# A nanobody against a DUF4936 protein

The starting design is a 114-residue nanobody that sits against a helix, and the loop following it, in a DUF4936 domain-containing protein from Betaproteobacteria.

Target sequence: MQTLFVYYKLPVTEHDKWRPQVEAFQNELRQKWSGLSTSLMQRPEATPEGIETWMEIYSHEKGVTQEIMDSIAALAIAHGLPPKRMAEFFIPLR

Starting nanobody: DVQLQESGGGLVQAGGSLRLSCAASGSISRFTVMGWWRQAPGKEREFVARIEKDGGTLLADSVKGRFTISIDSAENTLALQMNRLKPEDTAVYYCFAVDDKPYWGQGTQVTVSS

The predicted pose of the binder on its target:
Amino acid sequence: MQTLFVYYKLPVTEHDKWRPQVEAFQNELRQKWSGLSTSLMQRPEATPEGIETWMEIYSHEKGVTQEIMDSIAALAIAHGLPPKRMAEFFIPLR
Amino acid sequence: DVQLQESGGGLVQAGGSLRLSCAASGSISRFTVMGWWRQAPGKEREFVARIEKDGGTLLADSVKGRFTISIDSAENTLALQMNRLKPEDTAVYYCFAVDDKPYWGQGTQVTVSS
Repeated sequence: MQTLFVYYKLPVTEHDKWRPQVEAFQNELRQKWSGLSTSLMQRPEATPEGIETWMEIYSHEKGVTQEIMDSIAALAIAHGLPPKRMAEFFIPLR
Repeated sequence: DVQLQESGGGLVQAGGSLRLSCAASGSISRFTVMGWWRQAPGKEREFVARIEKDGGTLLADSVKGRFTISIDSAENTLALQMNRLKPEDTAVYYCFAVDDKPYWGQGTQVTVSS
């Protein structure tokens, strides 16, 4: 079952700006997709230049389908989230 | 499948105004959100504005008070009124629309000379 990881970099000075927007975005996704689980995490330390790395994690009992991926992309655009978002799929270790 | 087409871009002097339009090949009433992103040379795309099906709007801080987003249901178009333009507003402006998935226009160039 595929789990989707979406990550990007942000200045520490923008942390408080983006956090509530990403949380609202993830809340809207959970309301739209019954059984969708979401998390929002970050690397423990910012770089010396003051750059954080955030990780959004999405899982669903049937895996993250193309419909869910399309919905995540659509709502990210509609919410005006930072556009340079990297996405990768992982499965449980075999 | 939906196609979006922007128009109204061009060259304008600082302090001037432009009105962008975005036409959809199907009824825009199907979309829950429509809006605009822009991309300046050498920069990432930047959110500009959105309008929701219920009429709710959101504008980026950099354009609040200068830009207005609207829907003309009779013309089946989305519009962006851009006033008091600055050289920093120079970019390719992309229309977007959202239902179950995202749709993008091809972009229209806006150039603001100082």

Residues are numbered sequentially along each chain, not by an antibody scheme. All structures and outcomes here are computed, so experiments could tell a different story.

The nanobody's framework supplies much of the contact. Its W37 hydrogen-bonds to the backbone of target I77 and lies against target I77, G80 and P83, while framework F47, E44 and W104 meet target G80, K84 and I77, respectively. From CDR3, F96 covers target I77 and A78, V98 meets A74, P102 meets A74 and I77, and K101 rests on D70. Target A78 also touches V33 of CDR1 and takes a backbone hydrogen bond from R50 of CDR2.

Each round edits the nanobody and compares the result with the parent, the best design so far.

## CDR2 and the edge of the site

Round 1 makes the edit L58K, and predicted affinity is higher. Leucine has no steady contact with the target, whereas lysine just reaches target Q21. A longer side chain with a hydrogen-bonding tip plausibly suits this polar edge, though the contact is faint. K58 is carried forward.

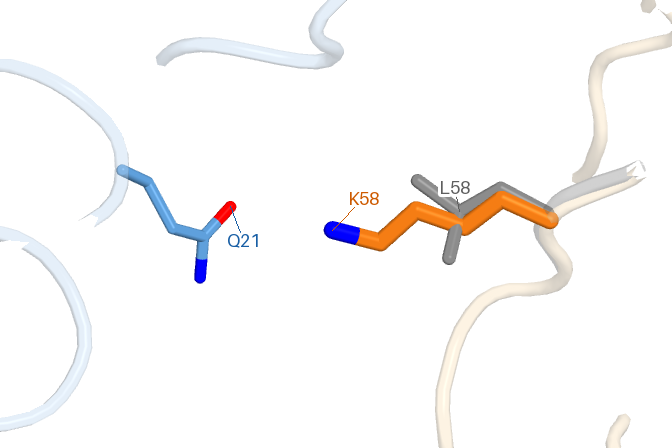
L58K near target Q21, with the old side chain gray, the new one orange and target residues blue, as in all the close-ups. In every panel, a dashed line is a polar contact in that particular model; the text goes by what most predictions agree on, which may be fewer bonds.

With E52R in round 2, predicted affinity is higher than the parent's. Neither side chain touches the target steadily, so direct contact does not explain the gain. Nearby, binder K58 acquires a hydrogen bond to the backbone of target H79, and binder R50 loses its bond to A78. The charge reversal may help at a distance, and this variant becomes the parent.

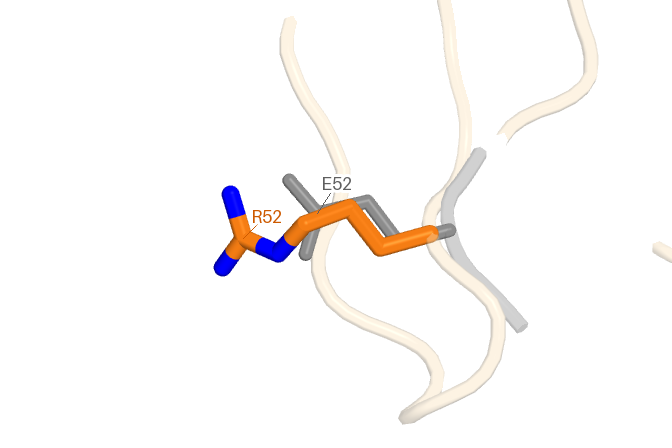
E52R, with no target residue close enough to be drawn.

## CDR3 and its neighbours along the target helix

Round 3 pairs K58Y with P102Y, and predicted affinity is far lower. In the parent, K58 hydrogen-bonds to target Q21 and the H79 backbone, while P102 fits against target A74 and I77. The variant cannot be placed reliably, so its contacts are unknown. Losing the lysine's bonds or crowding the helix with tyrosine could each be responsible.

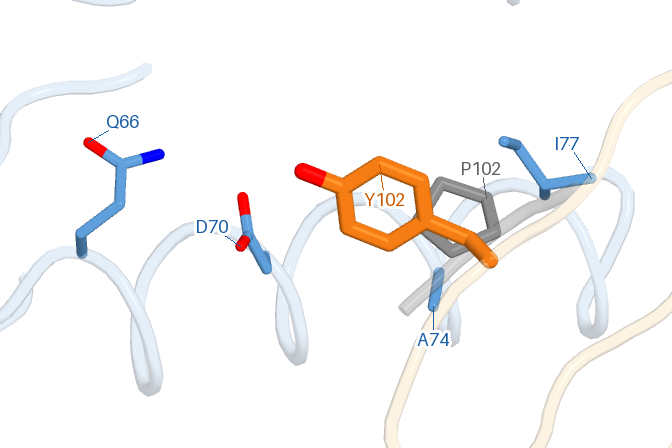
P102Y laid onto the parent's pose, with target Q66, D70, A74 and I77.

V33I and F96Y come together in round 4, giving much lower predicted affinity. Both original residues touch target A78, and F96 also covers I77. Isoleucine adds a carbon, and tyrosine brings a hydroxyl that would need a partner in this nonpolar patch. No dependable binding mode emerges, and the two effects cannot be separated.

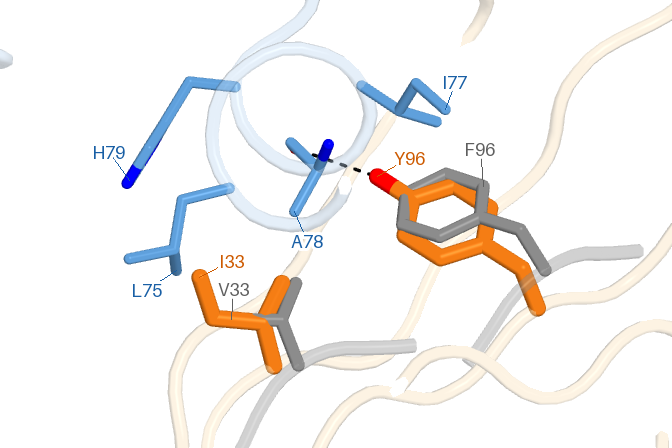
F96Y and V33I, with target L75, I77, A78 and H79.

Predicted affinity is far lower for R50Y with P102Y in round 5. The parent's R50 only grazes target A78, and its P102 lies on A74 and I77; the variant's position is uncertain. P102Y is shared with round 3, which casts suspicion on a large ring there, but it has a companion edit both times.

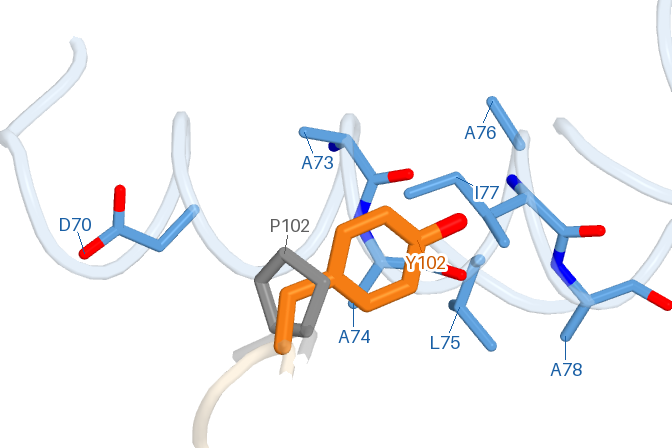
P102Y laid onto the parent's pose, beside target D70 and the stretch from A73 to A78.

Round 6 combines V33I, F96L, V98I and D100N, and predicted affinity is much lower. The first three reshape the surface that meets target A74, I77 and A78, while D100N removes a negative charge near target E67. With no trustworthy placement to inspect, one guess is that disturbed packing outweighs any relief of repulsion.

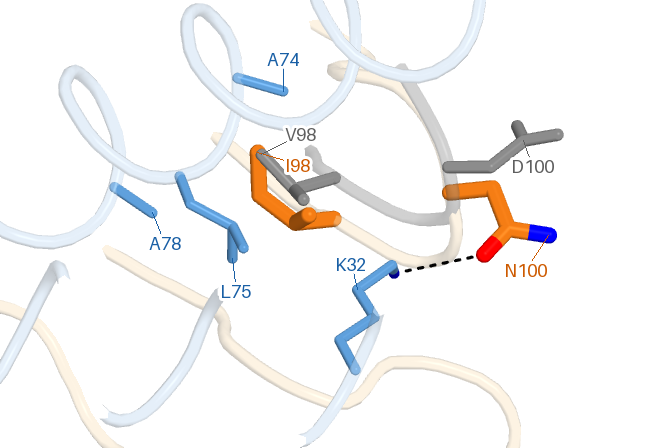
D100N and V98I, with target K32, A74, L75 and A78.

D100G, alone in round 7, leaves predicted affinity about the same. The like-charge pairing with target E67 disappears, and glycine brushes target K32, D70, S71 and A74. Binder R52 also gains a salt bridge with target E28. These changes look favorable but bring no clear benefit, perhaps because glycine loosens the loop. The parent keeps D100.

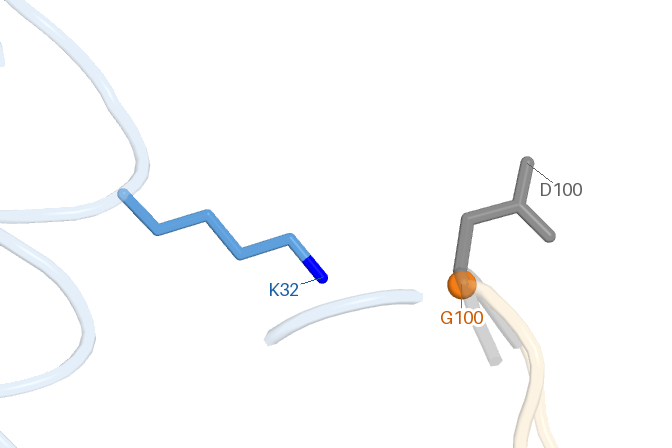
D100G beside target K32.

In round 8, V33L, V98L, D100S and K101W yield far lower predicted affinity. The parent's valines meet target A78 and A74, and its K101 lies against D70. Leucine branches differently from valine, and tryptophan puts a bulky, neutral ring beside that target acid. Serine removes the charge near target E67. The variant has no settled position, and no single edit can be blamed.

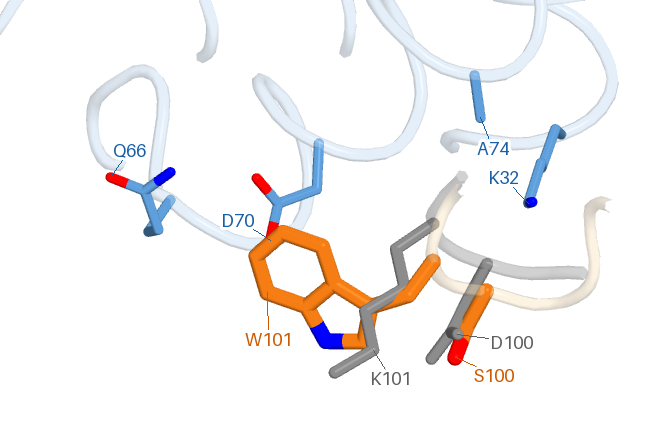
K101W and D100S laid onto the parent's pose, with target K32, Q66, D70 and A74.

## The residues around target A74, I77 and A78

Round 9 tries R50G alone, and predicted affinity is far lower. Arginine only skims target A78 in the parent, yet without it the complex cannot be modelled with confidence. So light a contact hardly explains the loss. R50 may support neighbouring binder residues, or glycine may make its strand too flexible.

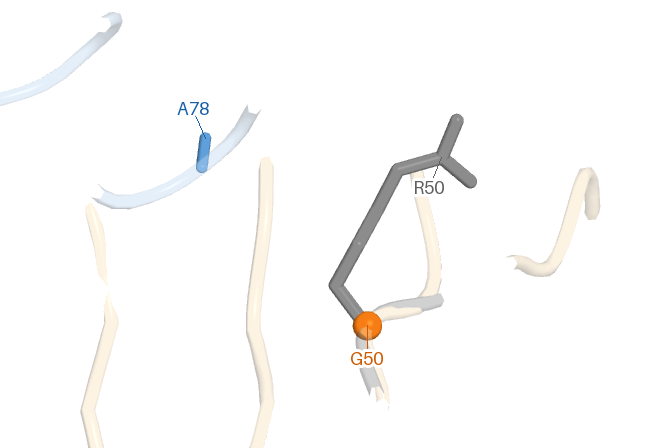
R50G laid onto the parent's pose, near target A78.

For F96W in round 10, predicted affinity is much lower. Phenylalanine lies against target I77 and A78, while the tryptophan variant finds no reliable fit. Since both side chains are aromatic, the likely problem is size or shape. This single edit also makes the changes at position 96 plausible culprits in rounds 4 and 6.

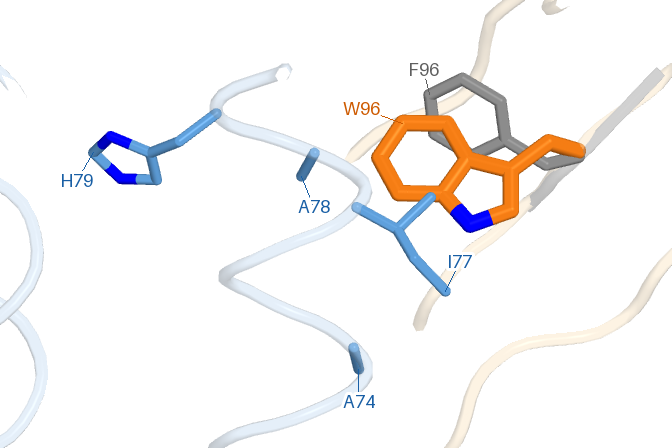
F96W laid onto the parent's pose, with target A74, I77, A78 and H79.

Round 11 introduces P102R, for which predicted affinity is lower. Arginine keeps proline's contacts with target A74 and I77 and gains no salt bridge. The list of partners therefore does not explain the drop, but a long, charged side chain may be costly to hold against a nonpolar surface.

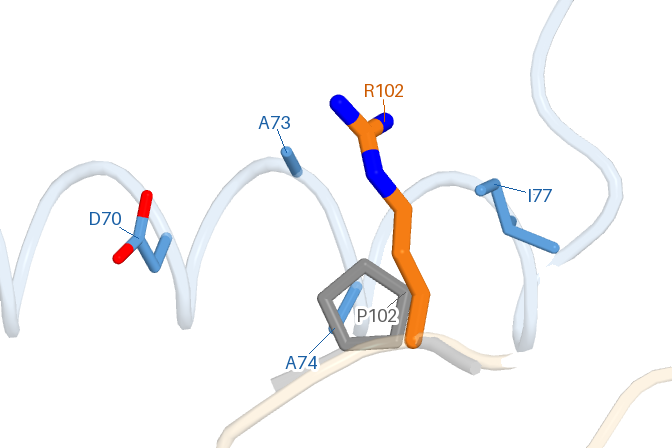
P102R, with target D70, A73, A74 and I77.

Round 12 brings V33R, R50T, F96S and P102A, and predicted affinity is far lower. All four original residues touch the target patch of A74, I77 and A78. The variant, which cannot be positioned with any certainty, puts a charge there, gives up an aromatic ring and shortens other side chains. Too little nonpolar surface probably remains, though the individual effects are unresolved.

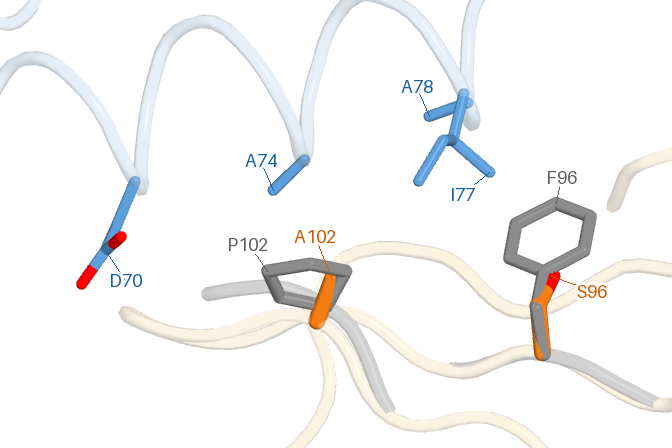
P102A and F96S laid onto the parent's pose, with target D70, A74, I77 and A78.

With V33I and P102A in round 13, predicted affinity is far higher. Isoleucine keeps valine's contact with target A78, alanine keeps A74 but lets go of I77, and binder R52 forms a salt bridge with target E28. That bridge also appears in round 7 without a gain, so it is unlikely to be the whole explanation. Isoleucine may fill space better, and alanine may let CDR3 settle differently, but neither is tested alone. Both occur in earlier losing combinations, a reminder that a group's result says little about each member. The pair is carried forward.

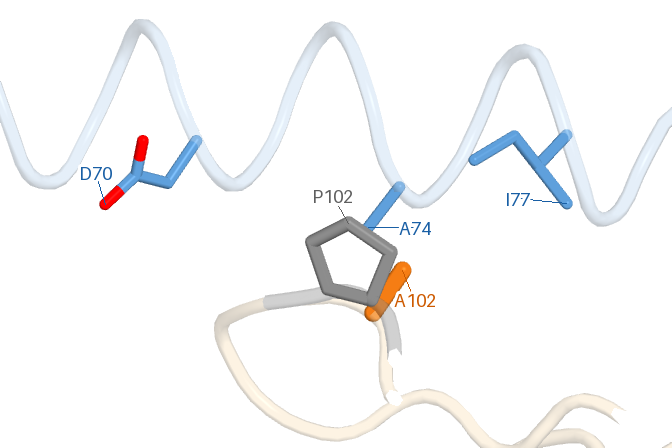
P102A, with target D70, A74 and I77.

## The loops facing target Q21, E28 and K32

Round 14 makes the edits T32E, K53N, D54S and D100G, and predicted affinity is higher. Binder position 32, previously without a steady contact, now forms a salt bridge with target K32. Positions 53 and 54 have no steady contact before or after.

In the parent, D100 bridges to that same target lysine and shares a backbone hydrogen bond with target S71, but sits near the like charge of E67. Glycine gives these up and lightly touches target D70, S71 and A74. Binder D99 loses its backbone bond to target K32, while K101 regains contact with target D70. Pairing the lysine from a spot away from E67 could explain the gain, though no edit is isolated here. All four enter the parent.

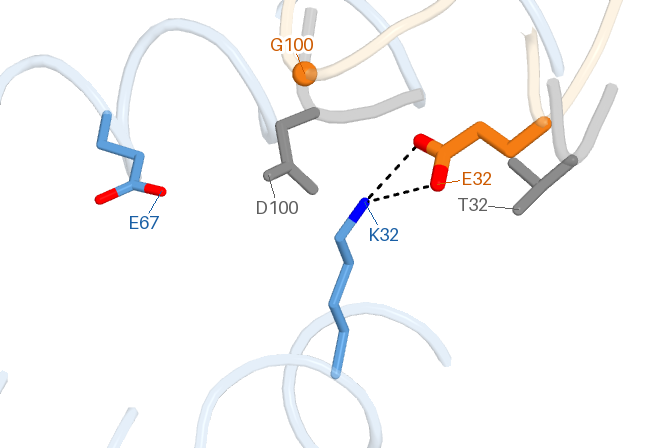
D100G and T32E, with target K32 and E67.

R50Y and K58R, in round 15, give much lower predicted affinity. Tyrosine still contacts target A78, as R50 does. Arginine at 58, however, loses the lysine's hydrogen bonds to target Q21 and the H79 backbone, and only brushes H79. A new backbone bond between binder G100 and target S71 does not compensate. The lost bonds are a tempting explanation, but position 50 is sensitive too, so either edit may matter.

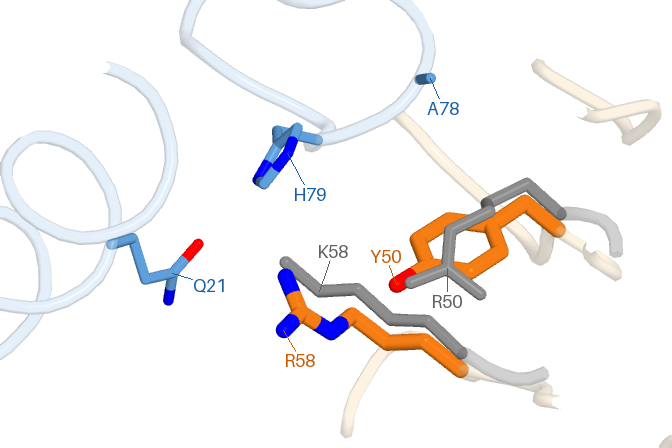
K58R and R50Y, with target Q21, A78 and H79.

Round 16 tests G100N, and predicted affinity is essentially unchanged. Where glycine makes only light contacts, asparagine hydrogen-bonds to target K32 and forms a backbone bond with S71. Binder D99 recovers its backbone bond to target K32, but K101 leaves target D70. The exchange appears roughly even, so the parent keeps G100.

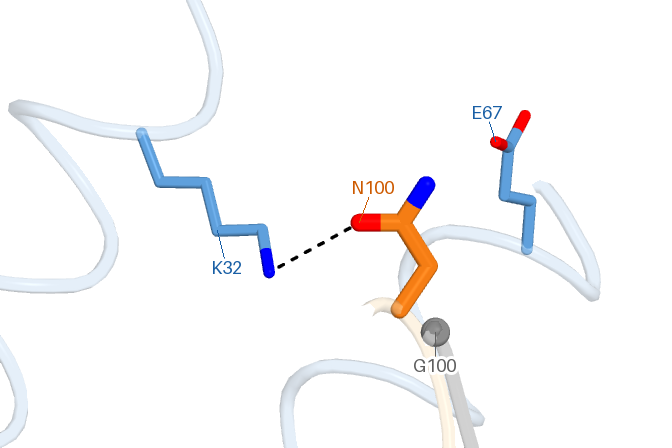
G100N, with target K32 and E67.

## The whole interface

The best design comes from round 14 and carries T32E, V33I, E52R, K53N, D54S, L58K, D100G and P102A. Its interface is modelled with confidence, and its predicted affinity is far higher than the starting design's.

Final nanobody: DVQLQESGGGLVQAGGSLRLSCAASGSISRFEIMGWWRQAPGKEREFVARIRNSGGTKLADSVKGRFTISIDSAENTLALQMNRLKPEDTAVYYCFAVDGKAYWGQGTQVTVSS

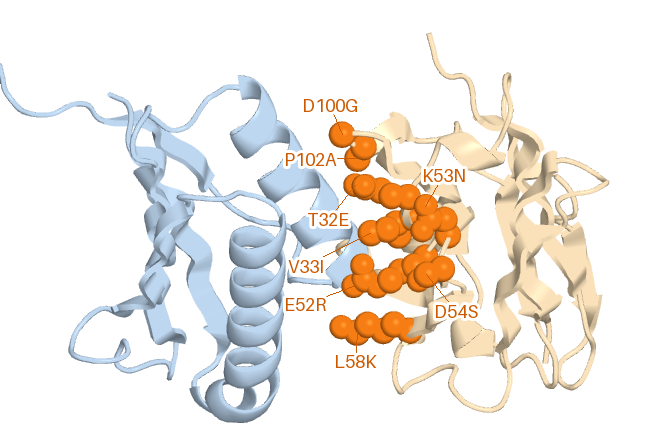
The final complex, with the target pale blue, the binder pale orange and the side chains that differ from the start as orange spheres.

The predictions favor a closely fitted nonpolar surface over target A74, I77 and A78. On the binder, that means phenylalanine at 96, valine at 98, and isoleucine at 33 together with alanine at 102. Framework W37, F47, W104 and E44 continue the interface toward target K84, which E44 now meets through a salt bridge, although these positions are never varied.

Around this patch, the predictions favor matched polar partners: binder E32 for target K32, R52 for target E28, and K58 for target Q21 and the H79 backbone. R50 is worth keeping despite its modest contact with target A78. Position 100 is forgiving, with glycine comparable to aspartate in one parent and to asparagine in another.

The clearest things to avoid, each lowering predicted affinity alone, are tryptophan at 96, glycine at 50 and arginine at 102. Tyrosine at 50 or 102 and replacements for K58 are also suspect, but that evidence comes only from combined edits.